# Mutating a minibinder against a restriction enzyme domain protein

Our target was a type I restriction enzyme R protein N-terminal domain-containing protein from Gammaproteobacteria.

Target sequence: MKELLNALDEIIVPRFKQRSAILEEPKNAAYPSTKIRKVGKALFCQFDTDELDIFPYFNQTVPFLNSMCDYTIFYPYENTMFVFLCELKTEKVNNSSKQLESAKLFAEFLINMAEKHLNFKKFMIEYRALIFSTSDKRRFSTNVKKDAYSQYQASQLKYKHLKAGRNCYLDHHCY

Starting binder sequence: RLSPSDITFDPGDVDGDKAARQAKRYLEAADSDELIYRLAEAMLEQGVDTDKLSDADEDRLADVYHRYRRQ

Every structure and every change in binding here was computed by a model, and none was measured.

## 1. Glu58Asp and Arg70Gln

We began with two mutations in the binder's third helix, Glu58Asp and Arg70Gln. The predicted outcome for binding was a steep decline.

Glu58 had formed a salt bridge with the target's Lys38 and rested against Gly40 and Lys41, while Arg70 had paired with the target's Glu78. Aspartate shortens the reach and glutamine removes the charge, so either could have mattered. The model could not place this binder reliably, and we kept the starting sequence as the working design.

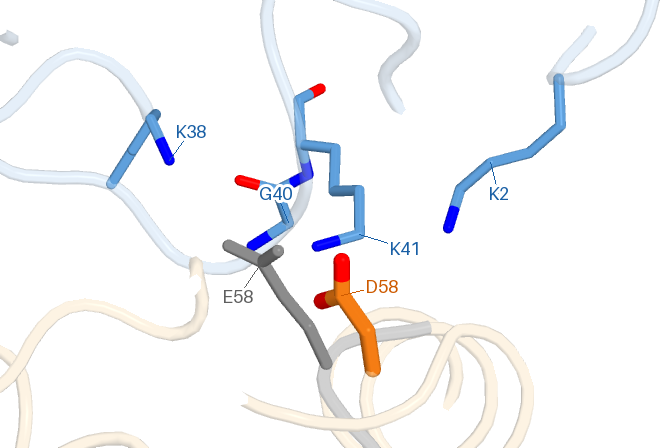
Glu58Asp beside the target's Lys2, Lys38, Gly40 and Lys41, with the old side chain gray, the new one orange and target residues blue. Each close-up shows one of several predicted models, with close polar atoms joined by dashes; only those that persist from model to model count as bonds in the text.

## 2. Thr50Phe and Tyr65His

Predicted affinity following Thr50Phe and Tyr65His turned out far lower.

Both original residues touched the target's Val39: Thr50 from a binder loop, and Tyr65, which also met Asp171, from the third helix. One side chain grew and the other became smaller and more polar. With no dependable pose, we could not separate their effects, and neither was kept.

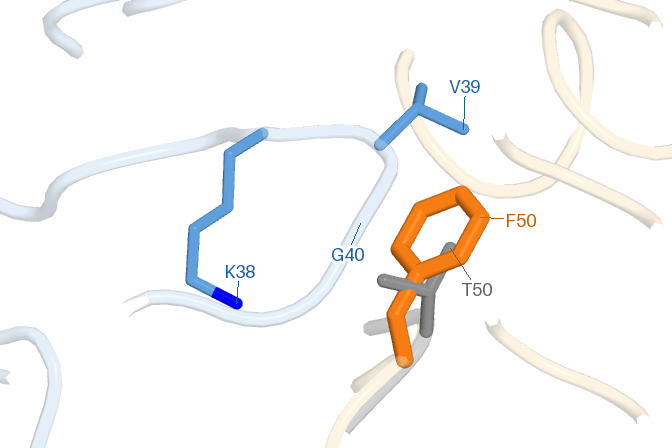
Thr50Phe near the target's Lys38, Val39 and Gly40.

## 3. Ala62Trp

The model said Ala62Trp greatly weakened the interface.

Ala62, in the binder's third helix, lay directly against the target's Val39. Where a methyl group already reaches the target, there is probably little room for an indole ring. No convincing complex emerged, and alanine stayed.

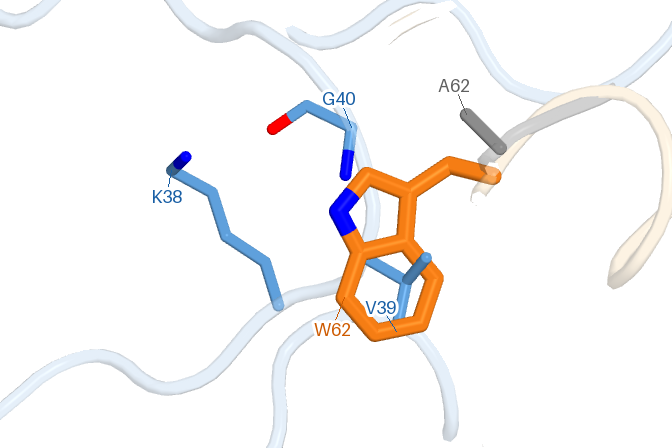
Ala62Trp laid onto the earlier design's pose, with the target's Lys38, Val39 and Gly40.

## 4. Thr50Phe

Here's what Thr50Phe did on its own: it sharply lowered predicted affinity.

Again the binder had no reliable placement, so this mutation was enough to do the damage without Tyr65His. Phenylalanine was probably too bulky for threonine's spot against the target's Val39. We kept threonine.

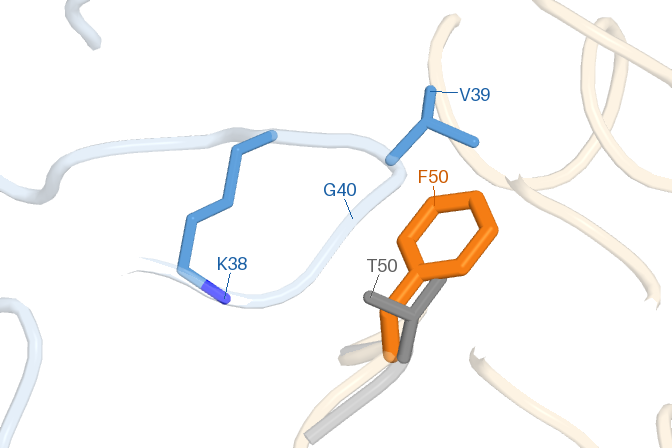
Thr50Phe alongside the target's Lys38, Val39 and Gly40.

## 5. Asp51Ser

With Asp51Ser, the modelled association with the target seemed to deteriorate.

Asp51, in the same binder loop, had only grazed the target's Lys38, yet the serine variant had no trustworthy pose. So faint a contact explains little, though a negative charge near that lysine may have helped. Aspartate remained.

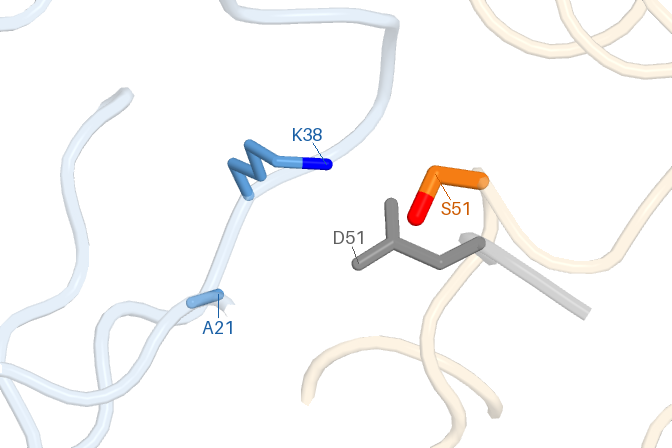
Asp51Ser with the target's Ala21 and Lys38.

## 6. Leu61Ile and His66Arg

Bearing Leu61Ile and His66Arg, the binder was predicted to bind more strongly.

Both sit in the third helix. Leu61 had touched the target's Val39, whereas Ile61 made no consistent contact. His66 had hydrogen-bonded to the target's Tyr75, Asp171 and Val39 backbone, and leaned on Tyr77. Arg66 gave up the backbone bond, kept both tyrosines and formed a salt bridge with Asp171.

Elsewhere, the binder's Thr50 gained a hydrogen bond to the target's Val39 backbone, Tyr65 gained one to His172, and Glu58 paired with Lys2. The binder's Ala40 lost touch with Val39, Asp49 lost its bridge to Lys35, and Asp59 stopped packing against Lys2.

The arginine's charge pairing was a tempting explanation, but neither mutation was tested alone. Together they became the working design.

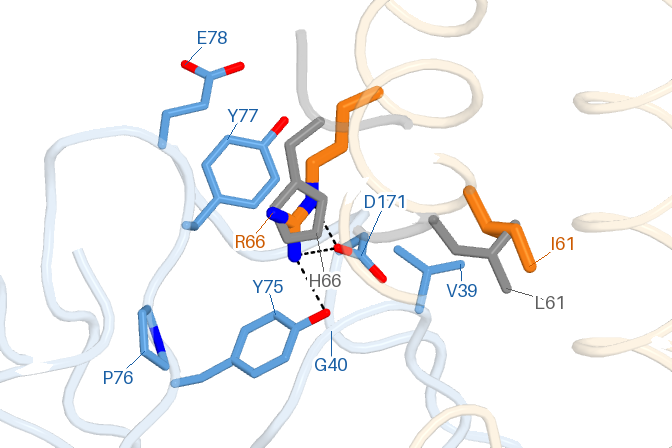
His66Arg and Leu61Ile with the target's Val39, Gly40, Tyr75 through Glu78, and Asp171.

## 7. Thr50Ser

Next the binder received Thr50Ser, and the computed outcome was a decline in binding.

Serine preserved the hydrogen bond to the target's Val39 backbone but lost the packing against that valine. Threonine's methyl group therefore seemed useful. With phenylalanine apparently too large and serine too small, we retained threonine.

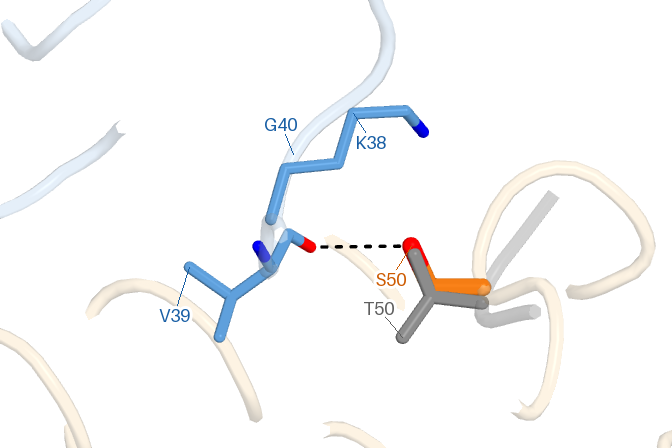
Thr50Ser next to the target's Lys38, Val39 and Gly40.

## 8. Arg69Gln

Affinity following Arg69Gln was predicted to be much lower.

Arg69, near the end of the binder's third helix, had rested against the target's His172 and hydrogen-bonded to it. Glutamine is shorter and uncharged, but without a credible pose we could not tell whether either property was responsible. The working design was unchanged.

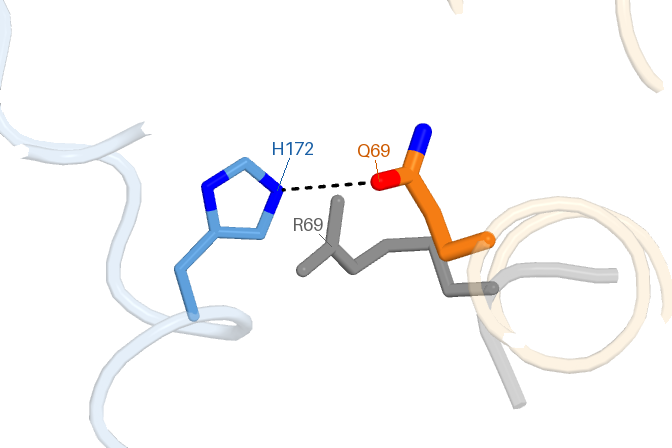
Arg69Gln and the target's His172.

## 9. Glu58Gln

According to the model, Glu58Gln strengthened the interface.

Glu58 had formed a salt bridge with the target's Lys2, touched Gly40 and Lys41, and hydrogen-bonded to the Lys41 backbone. Gln58 kept only a hydrogen bond to Lys2 and the packing against Lys41. The binder's Glu45 also gained a backbone hydrogen bond with the target's Arg37.

These contacts did not readily explain the gain. A neutral amide may be cheaper to shield from water than a carboxylate. We carried Gln58 forward.

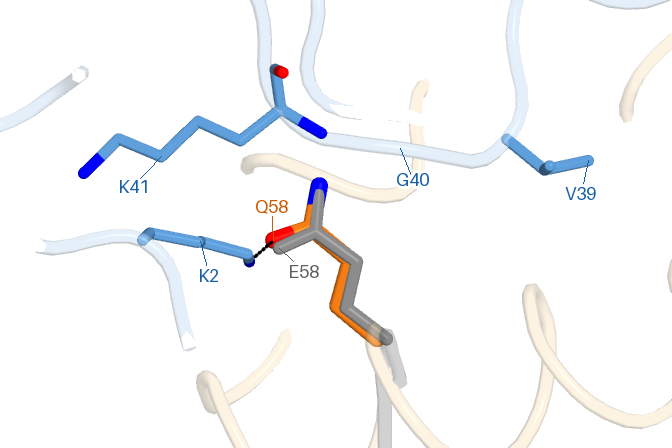
Glu58Gln among the target's Lys2, Val39, Gly40 and Lys41.

## 10. Leu44Phe and Gln58Asp

And what did Leu44Phe with Gln58Asp do? It lowered predicted affinity drastically.

Leu44, in the binder's second helix, had nestled against the target's Arg37, Lys38, Val39 and Tyr169, with a backbone hydrogen bond to Arg37. Phenylalanine might have crowded that spot, or Asp58 might have fallen short of the target's Lys2 and Lys41. The pose was too uncertain to say, and we dropped both.

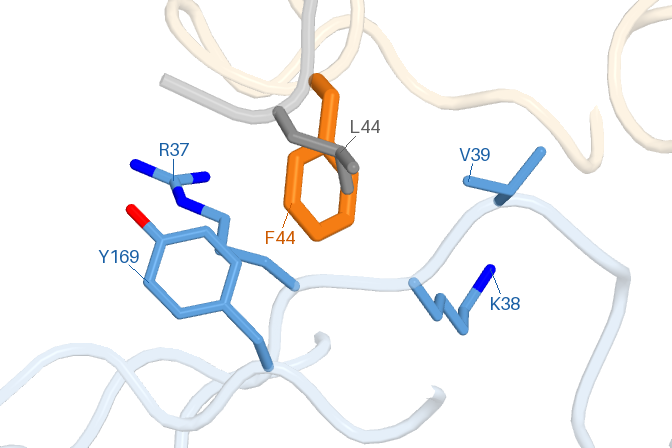
Leu44Phe with the target's Arg37, Lys38, Val39 and Tyr169.

## 11. Arg70Lys

With Arg70Lys, the predicted association seemed to hold.

Lysine made the same salt bridge to the target's Glu78 as arginine had, suggesting that either long, positive side chain could serve. With no clear gain, the working design kept arginine.

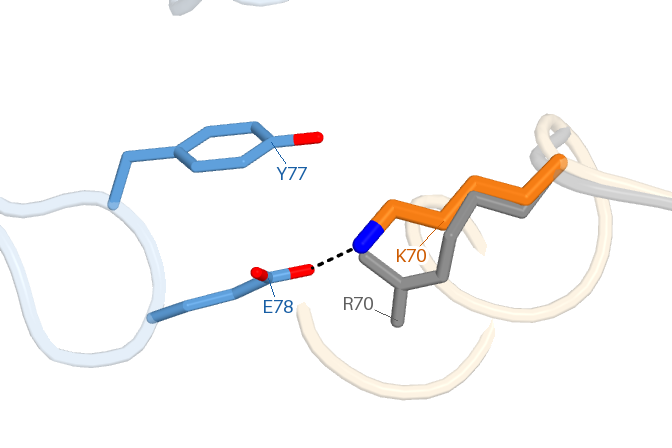
Arg70Lys beside the target's Tyr77 and Glu78.

## 12. Gln58Tyr

Carrying Gln58Tyr, the binder was expected to bind far less strongly.

Glutamine had reached the target's Lys2 while lying against Lys41. Tyrosine can hydrogen-bond too, but its broad, rigid ring may have been unable to fit there. The model found no secure placement, so Gln58 stayed.

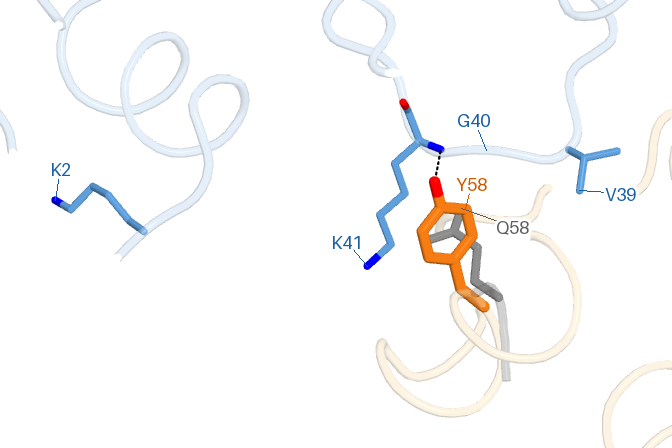
Gln58Tyr near the target's Lys2, Val39, Gly40 and Lys41.

## 13. Asp51Glu and Arg69Gln

We then changed the binder by Asp51Glu and Arg69Gln. The predicted outcome was essentially no change.

By now Asp51 had a salt bridge with the target's Lys38. The longer Glu51 kept it, touched Lys41 and hydrogen-bonded to the Ala42 backbone. Gln69 still lay against the target's His172, but lost arginine's hydrogen bond there and made a backbone hydrogen bond with Lys145. The binder's Glu45 lost its bond to Arg37.

Remember that Arg69Gln alone had fared very poorly. Glu51 may have compensated, but Gln58 had also arrived since then, so the cause remained open. Neither mutation was adopted.

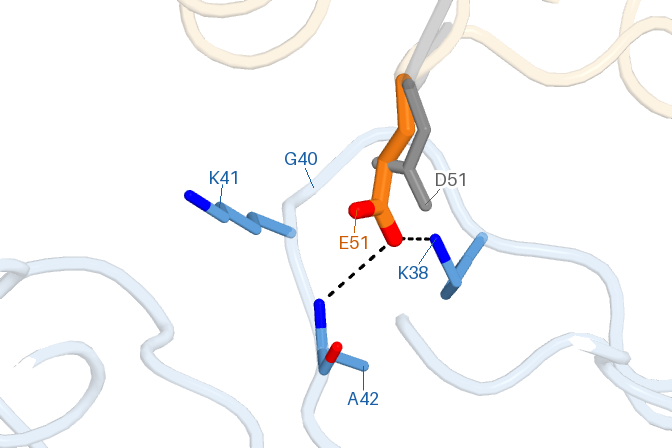
Asp51Glu with the target's Lys38, Gly40, Lys41 and Ala42.

## 14. Arg66Glu and Arg70Asn

Computed affinity following Arg66Glu and Arg70Asn came out far lower.

The binder's Arg66 had engaged the target's Tyr75, Tyr77 and Asp171, and Arg70 had paired with Glu78. These mutations reversed one charge and removed the other, plausibly leaving a glutamate repelled by an acidic patch. There was no reliable pose and no way to divide the blame. Both arginines stayed.

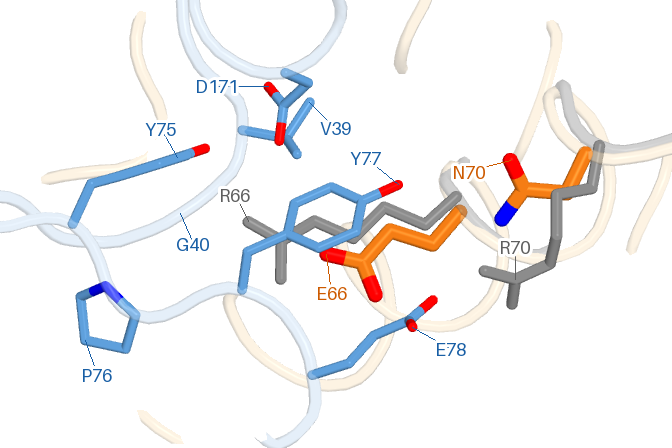
Arg66Glu and Arg70Asn laid onto the earlier design's pose, with the target's Val39, Gly40, Tyr75 through Glu78, and Asp171.

## 15. Gln58Arg

The model said Gln58Arg left the interface about as strong as before.

Arg58 lay against the target's Gly40 and Lys41, although this brought like charges together. Glutamine's hydrogen bond to the target's Lys2 disappeared, as did the salt bridge from the binder's Asp59 to that lysine. Packing by the flexible side chain may have offset those costs. We kept glutamine.

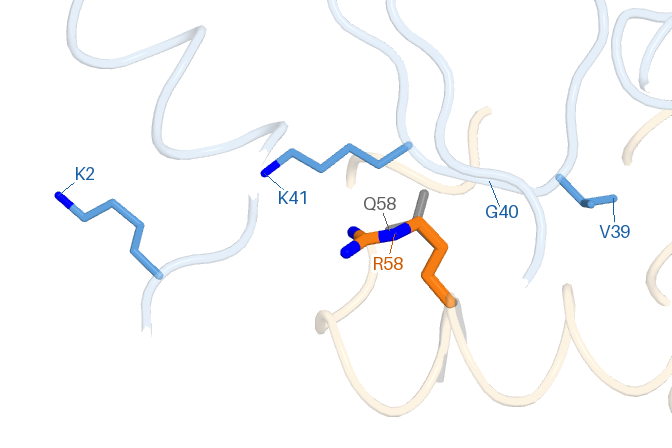
Gln58Arg among the target's Lys2, Val39, Gly40 and Lys41.

## 16. Tyr65Asn

Here's what Tyr65Asn did to the binder: it cut predicted affinity severely.

Tyr65 had spanned the target's Val39 and Asp171 while hydrogen-bonding to His172. Asparagine probably lacked the reach and surface to do that job, and the model could not settle on a complex. Tyrosine remained.

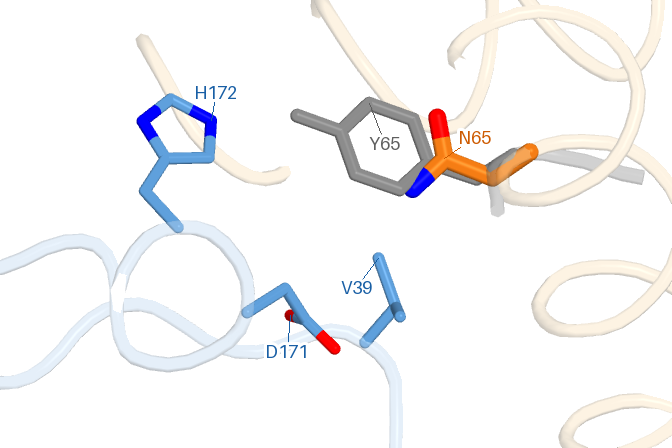
Tyr65Asn laid onto the earlier design's pose, with the target's Val39, Asp171 and His172.

## 17. Arg69Met

With Arg69Met, the modelled association seemed to improve.

Methionine gave up arginine's hydrogen bond to the target's His172, but lay against Tyr77 and Asp171 as well as His172. The binder's Arg70 gained a hydrogen bond to Tyr77, while Glu45 lost its backbone bond to Arg37. A flexible, nonpolar side chain apparently suited the space by these rings better than arginine or glutamine had. We kept Met69.

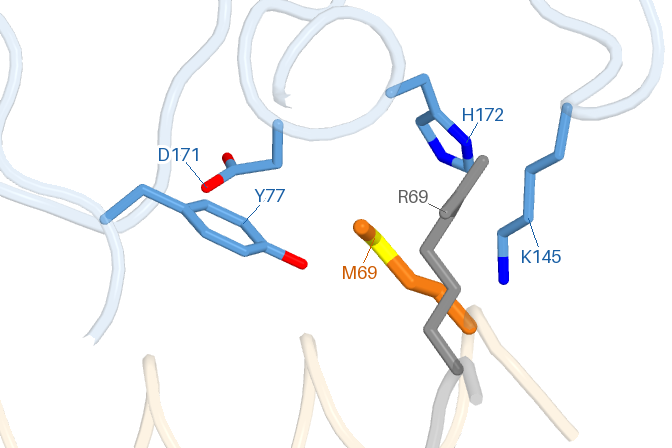
Arg69Met with the target's Tyr77, Lys145, Asp171 and His172.

## What this target wanted

That brought us to the best design overall, carrying Glu58Gln, Leu61Ile, His66Arg and Arg69Met. Its predicted binding was far better than the starting binder's, and the model was confident in its interface.

Final binder sequence: RLSPSDITFDPGDVDGDKAARQAKRYLEAADSDELIYRLAEAMLEQGVDTDKLSDADQDRIADVYRRYMRQ

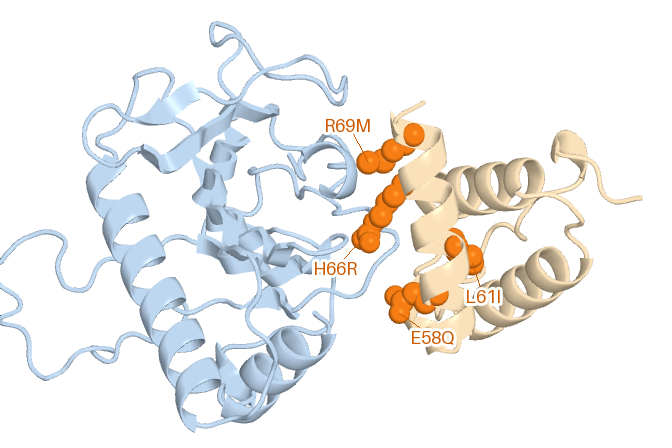
The whole final complex, with the target pale blue, the binder pale orange and the side chains that differ from the start as orange spheres.

So what should you take away? First, the predictions favored a close fit around the target's Val39, provided by the binder's Leu44, Thr50, Ala62 and Tyr65. Position 62 did better small and position 65 as a large aromatic. Position 50 preferred threonine, although only its hydrogen bond to the target's backbone persisted in the final model.

Second, they favored matching charges. The binder's Asp49 and Asp51 faced the target's Lys38, Asp55 faced Lys41, and Asp59 faced Lys2. Binder position 58 was the exception, where neutral glutamine beat glutamate and arginine did about as well as glutamine. On the acidic side, the binder's Arg66 met the target's Asp171, and either arginine or lysine at 70 met Glu78. Nearby, methionine at binder position 69 was favored against the target's Tyr77 and His172.

Finally, the predictions argued against bulky rings at binder positions 50, 58 and 62, serine at 50 or 51, and asparagine at 65. Glutamine at 69 was risky and depended on context. Phe44, Asp58, His65, Glu66, and Gln70 or Asn70 appeared only in poorly performing pairs, so the case against each of them was less certain.